Interviewer: The target is a bacterial WYL domain-containing protein: MANHYEIFISAIHGMKQVKITFDSKEKGIIERICIPFDFGQSRRYKDGLDRFHFYDLDSPDGKHNLSILPEQLHGLEIIEIPFEPKDYVNWTPNWIVVRDWGLYS

The starting binder is a nanobody: QLQLVESGGGLVQAGGSMRLSCAASGTISNYTLGWHRQAPGKQRELVAKIGSTKTAYDDSVKGRFTISRDNTKNTVYLQMNSLKVEDTAVYYCAAGEGGLFDDDYWGQGTQVTVSS

Co-folded model of the target and the binder:
Amino acid sequence: MANHYEIFISAIHGMKQVKITFDSKEKGIIERICIPFDFGQSRRYKDGLDRFHFYDLDSPDGKHNLSILPEQLHGLEIIEIPFEPKDYVNWTPNWIVVRDWGLYS
Amino acid sequence: QLQLVESGGGLVQAGGSMRLSCAASGTISNYTLGWHRQAPGKQRELVAKIGSTKTAYDDSVKGRFTISRDNTKNTVYLQMNSLKVEDTAVYYCAAGEGGLFDDDYWGQGTQVTVSS
Repeated sequence: MANHYEIFISAIHGMKQVKITFDSKEKGIIERICIPFDFGQSRRYKDGLDRFHFYDLDSPDGKHNLSILPEQLHGLEIIEIPFEPKDYVNWTPNWIVVRDWGLYS
Repeated sequence: QLQLVESGGGLVQAGGSMRLSCAASGTISNYTLGWHRQAPGKQRELVAKIGSTKTAYDDSVKGRFTISRDNTKNTVYLQMNSLKVEDTAVYYCAAGEGGLFDDDYWGQGTQVTVSS
């Protein structure tokens, strides 16, 4: 059985898109094509829980940030479609997961 | 909560040099800091980044720009040498704390104008 965290980290290091299946509390089980960004806590949530953070390429309303608790994530599959970090990272990143994205590490 | 204030911009002739400073309102030792720039009609772009020990640069500025930091003064610098007209932009200092990218802190910007 594949470990979602290990697959997620591999996608980050390989700069590959992912397909995720997750429990959206609003919409039930849905599928999205995403850029994998990071895993860990964020200051946005006060509960101290680690989340998978993605850029949602499929977002119909332009809200691209997608943060998923591990229990919400039902499937994670690497898509062999690369991405360029500069196209999606428009801030000064300080990632929790170490990666070599050049200027965008 | 963290406030960043850029200074040191102005008018400079092509081939000249300029040093930008970014003063932070609090301790920056745990932040990764970057300089971004936005030219008229263009998207804002990251040009240099500094973590605790490592630096990185956009290819367009490598060899000409140097980012540095002084954690005791809570200040980040950008030394710009061999300036070109295409370096003309508003330069912004920004700090990333990790996690959600919406939590970044930004300065108000300082104008750099390079004349031919």

Where do they meet?

Designer: Numbering each chain sequentially, the binder's CDR3 reaches target loop residues S42, R43 and W91 to N94, plus strand residues H53 and N65. Its framework and CDR2 cover target L103. All structures and outcomes here are computed, not measured.

Interviewer: The first round combines L33N, L100Y and D102G. Binder L33 grazes target T92, L100 rests against target S42 and H53, and D102 hydrogen-bonds to target N65. Is this a step backward?

Designer: No, a predicted step forward, so this becomes the template, the best design so far. Y100 lies against target R44, while N33 and G102 make little contact. No single replacement can take the credit.

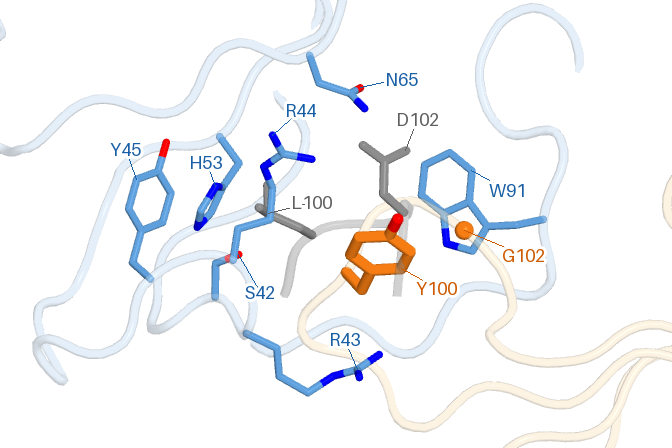
L100Y and D102G near target R44, H53 and N65, with old side chains gray, new ones orange and target residues blue. Dashes in these pictures mark polar contacts in a single prediction; the description keeps to bonds found in a majority of the models.

Interviewer: Binder E97 forms a salt bridge with target R43. Would an E97S variant beat the template?

Designer: Probably not; they are predicted to be about even, so E97 stays. Serine hydrogen-bonds to the same arginine, perhaps offsetting the lost charge pair.

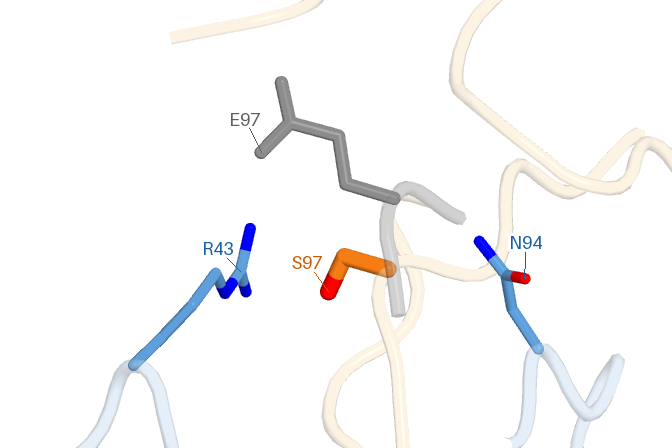
E97S beside target R43 and N94.

Interviewer: Binder N33 and A94 skim target T92, and Y100 meets target R44. Do N33D, A94V and Y100F together gain or lose affinity?

Designer: They lose a great deal of predicted affinity. No reliable binding arrangement emerges, so contacts cannot explain why.

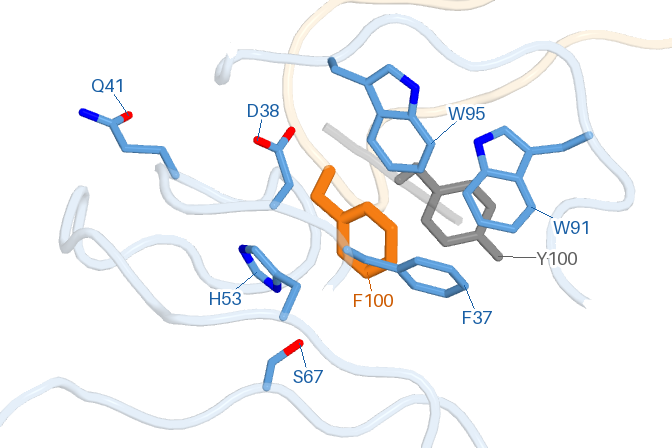
Y100F with target F37, H53 and W91.

Interviewer: Binder F101 sits against target H53, N65 and W91. Is F101P expected to increase affinity?

Designer: Yes, an increase is expected, and it joins the template. P101 contacts target R44 and N65, the backbones of P101 and Y100 bond to target R43, and Y100 bonds to target F54's backbone. Proline may hold the loop in a favorable shape.

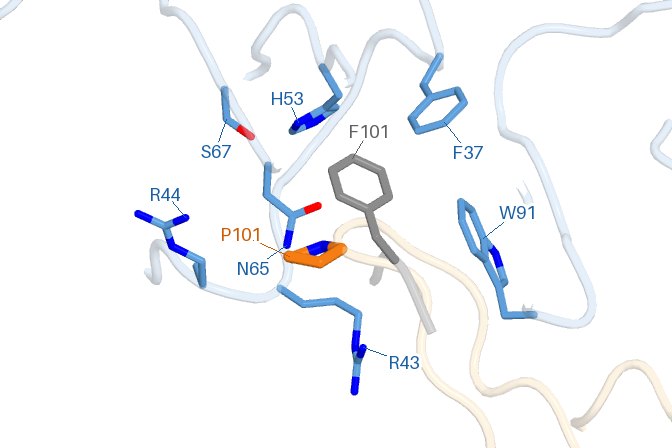
F101P among target R43, R44, N65 and W91.

Interviewer: Binder E97 pairs with target R43, Y100 now nestles among target F37, H53, N65 and W91, and G102 grazes target R43 and W91. Should E97T, Y100F and G102D go forward?

Designer: No; they seem to undermine modelled binding. D102 gains a salt bridge to target R44, but T97 loses the one to target R43, and F100 lacks tyrosine's hydrogen bonds. The losses may outweigh the gain.

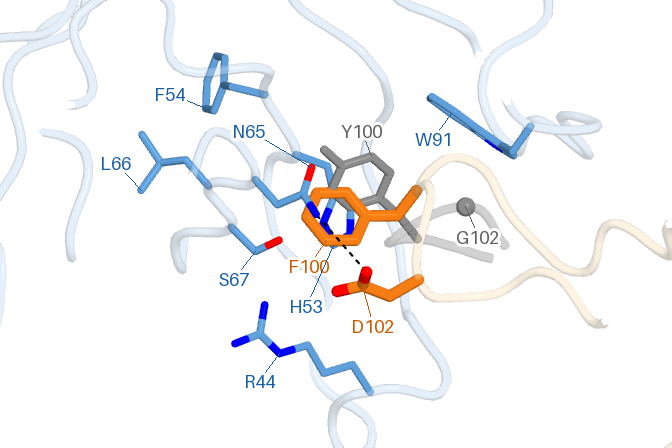
Y100F and G102D near target R44, H53 and N65.

Interviewer: Binder P101 contacts target R43, R44 and N65, while D104 leans on target W91 and hydrogen-bonds to target T92. Would P101W with D104Y bind more weakly or more strongly?

Designer: Far more weakly, the prediction says. Both new rings hardly reach the target, and Y100 loses its bonds to target R43 and F54. Their bulk may unseat the loop.

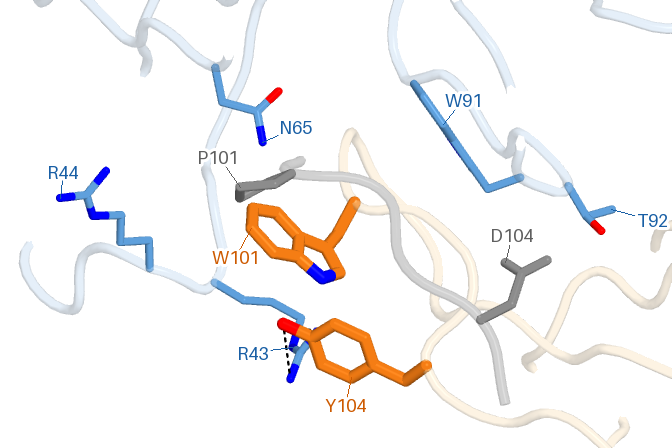
P101W and D104Y near target R43, W91 and T92.

Interviewer: Binder G99 only brushes target R43 and N94. Would G99S be a setback?

Designer: Yes, predicted binding worsens. Serine hydrogen-bonds to target D38 and touches target W95, but Y100 and P101 lose their backbone bonds to target R43. In this template, serine seems to fit at its neighbors' expense.

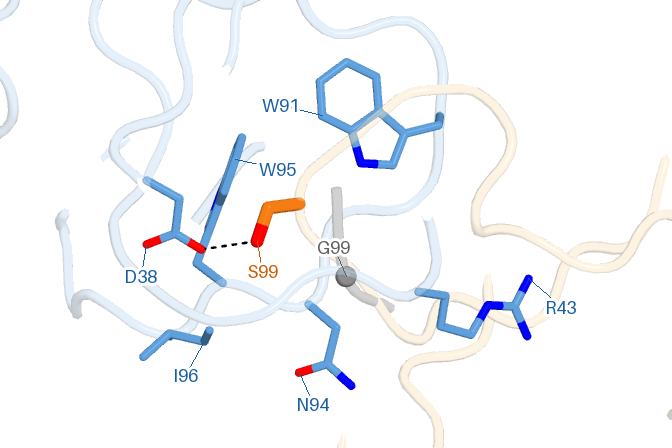
G99S beside target D38, R43 and W95.

Interviewer: Binder G102 makes only glancing contact with target R43 and W91. If built, would G102E outdo the template?

Designer: Probably not; it is predicted to fall far short. Glutamate hydrogen-bonds to target N65, but Y100 loses contacts with target F37, R43 and F54. This loop arrangement may depend on glycine's small size or flexibility.

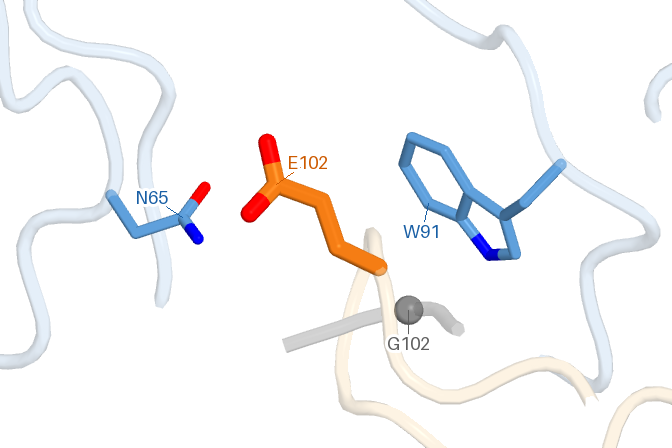
G102E beside target N65 and W91.

Interviewer: Take Y100I, G102E and D104T together, replacing the tyrosine against target H53, that glycine, and the aspartate bonded to target T92. Is affinity gained or lost?

Designer: Neither; computed affinity is roughly conserved, and the template stands. I100 contacts target S42, R44 and H53, T104 holds target W91 and T92, and E102 forms a salt bridge with target R44. Glutamate's cost apparently depends on its neighbors.

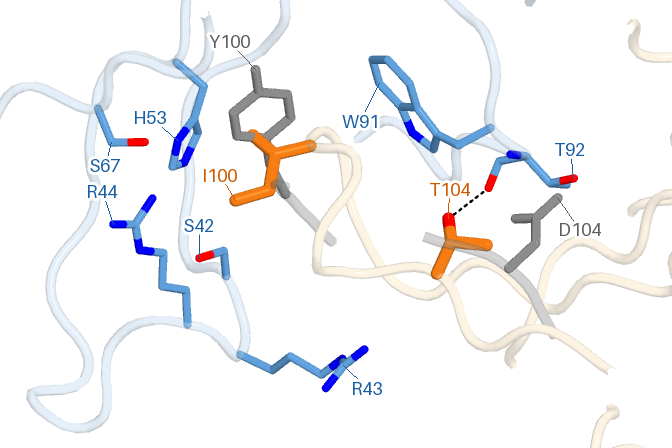
Y100I and D104T near target S42, H53, W91 and T92.

Interviewer: Binder G96 skims target T92, Y100 lies against target H53, and D104 grips target T92. Should we expect higher affinity from G96H, Y100L and D104S?

Designer: No; a decrease is expected. H96 meets target W91 and T92, and L100 meets target S42 and H53, but S104 loses the hydrogen bonds to target T92. Histidine might crowd it out, though that effect is not isolated.

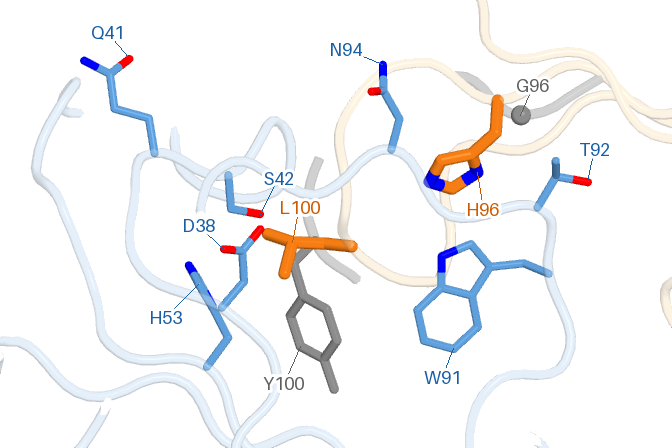
Y100L and G96H near target S42, H53, W91 and T92.

Interviewer: Binder Y57 grazes target L103. Does Y57F belong in affinity maturation, alongside Y100S and D104S at those same two contact points?

Designer: It is optional; predicted binding seems unaffected, so the template stays. S100 touches target H53, S104 keeps a bond to target T92's backbone, and binder N30 and G96 gain backbone bonds to target N94. These may compensate for the missing ring.

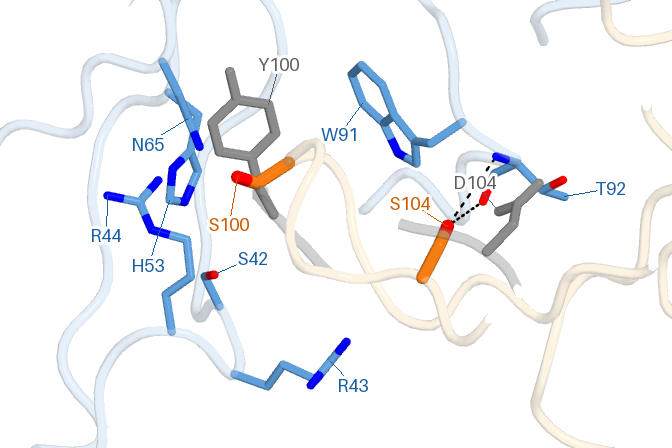
Y100S and D104S near target H53, W91 and T92.

Interviewer: Binder D58 lightly touches target L103, as G102 does target R43 and W91. Would D58G with G102R weaken or strengthen binding?

Designer: Weaken it, by the prediction. R102 reaches target F37, W91 and N65, while P101 loses its contact with target N65. Arginine may compete for that space, although the other replacement could contribute.

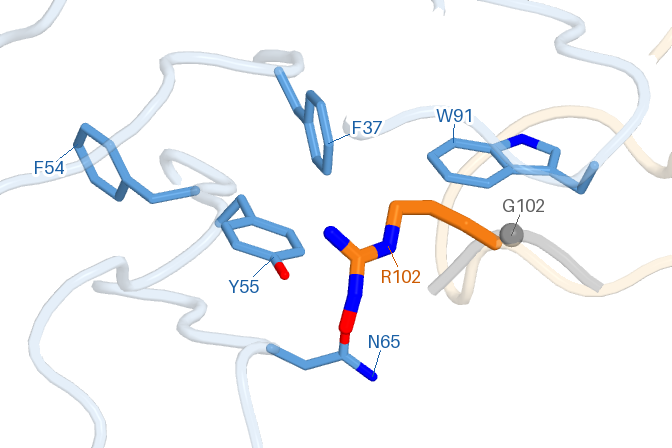
G102R among target F37, N65 and W91.

Interviewer: Binder T32 rests on target T92, which D104 also binds. Would T32Y with D104I be a step backward?

Designer: Yes, modelled binding worsens sharply. Y32 lies against target N94, and I104 against target W91 without bonding to target T92. Isoleucine's side chain cannot hydrogen-bond, which plausibly explains part of the loss.

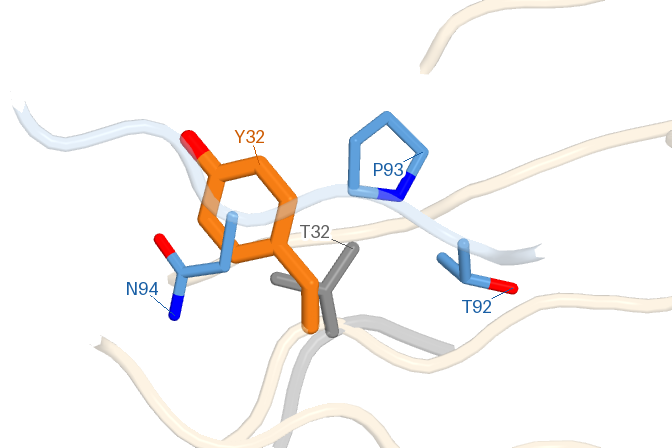
T32Y beside target T92, P93 and N94.

Interviewer: Binder Y100 bonds to target R43, F54 and N65, and D104 to target T92. Would a variant with just Y100L and D104T beat the template?

Designer: Most likely, yes; predicted binding improves, and both are carried forward. L100 contacts target S42 and H53, while T104 holds target W91 and T92. The backbones of binder N30, G96 and G98 gain bonds to target N94, suggesting a reseating that repays the lost tyrosine contacts.

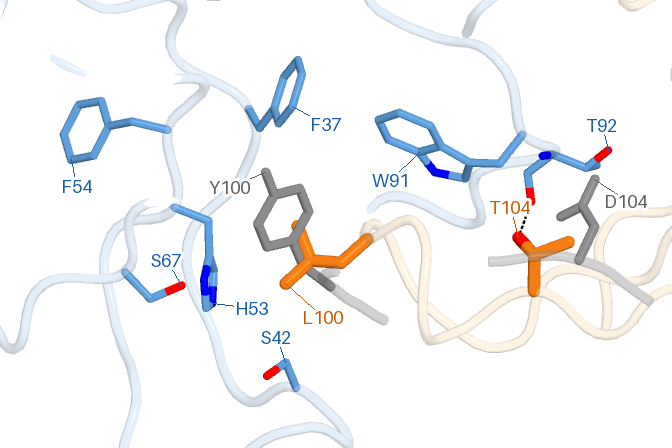
Y100L and D104T near target S42, H53, W91 and T92.

Interviewer: Now binder G98 and G99 bond to target N94's backbone, G99 also bonds to target W91, and G102 has no stable partner. Do G98L, G99S and G102E gain or lose affinity?

Designer: They gain predicted affinity and enter the template. L98 keeps its backbone bond and contacts target S42, S99 engages target D38 and W95, and E102 pairs with target R44. G99S and G102E each hurt alone earlier, so the changed loop around them probably matters.

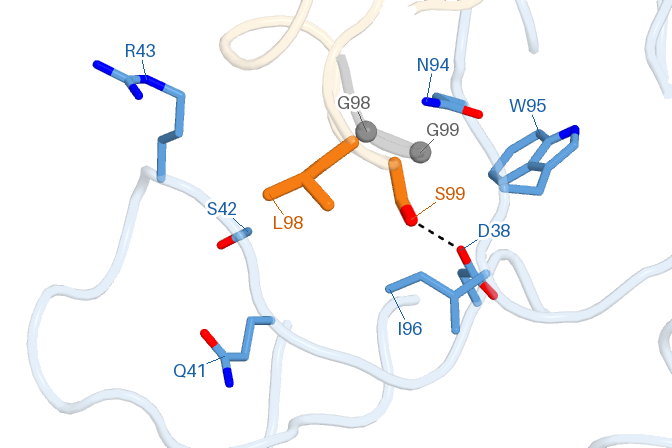
G99S and G98L near target D38, S42, N94 and W95.

Interviewer: Binder T32 contacts target T92 and N94, D58 grazes target L103, and D103 holds target S42 and R43. Are T32H, D58W and D103T expected to raise affinity?

Designer: No; a decrease is expected. H32 retains target N94 and W58 settles on target L103, but T103 loses target S42 and the bond to target R43's backbone. Binder K49 also stops packing against target L103 and S105. Any of these losses could contribute.

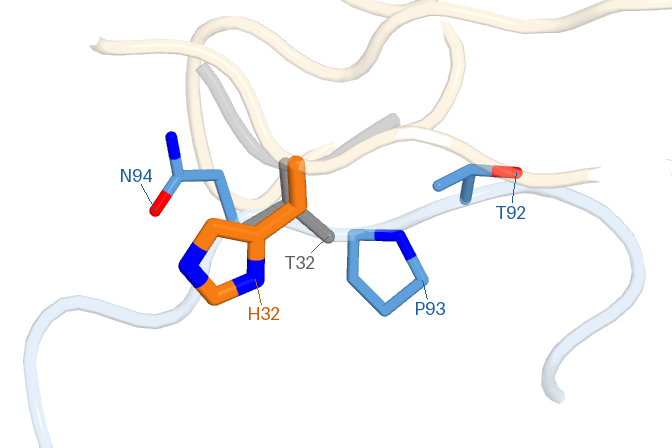
T32H beside target T92, P93 and N94.

Interviewer: Which design comes out best overall?

Designer: The one carrying L33N, G98L, G99S, F101P, D102E and D104T relative to the start, with far better predicted binding: QLQLVESGGGLVQAGGSMRLSCAASGTISNYTNGWHRQAPGKQRELVAKIGSTKTAYDDSVKGRFTISRDNTKNTVYLQMNSLKVEDTAVYYCAAGELSLPEDTYWGQGTQVTVSS

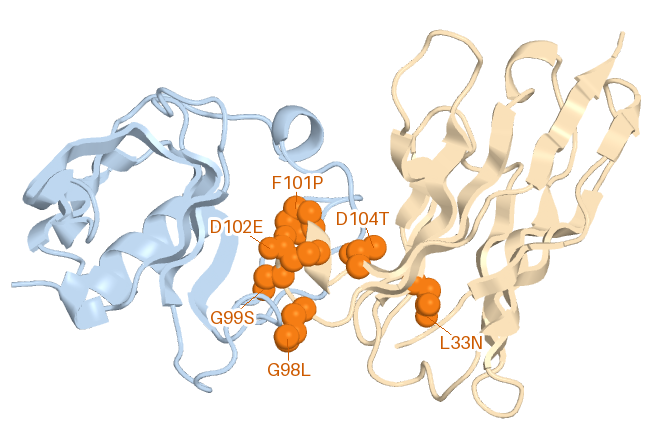
The final complex, with the target pale blue, the binder pale orange and side chains that differ from the start as orange spheres.

Interviewer: What does this target want from a binder?

Designer: The predictions favor a CDR3 whose backbone bonds to target N94, with proline at 101 and a small polar residue at 104, such as threonine, against target W91 and T92. They favor, as a set, leucines at 98 and 100 against target S42, serine at 99 facing target D38, and glutamate at 102 facing target R44. Binder T32, H36 and D103 support this patch, while binder L46, K49 and A56 cover target L103.

They disfavor the combinations with bulky residues at 32 or 104, and adding side chains at 99 or 102 while binder Y100 and D104 remain. An extra contact can cost neighboring ones, so the loop is best judged as a whole.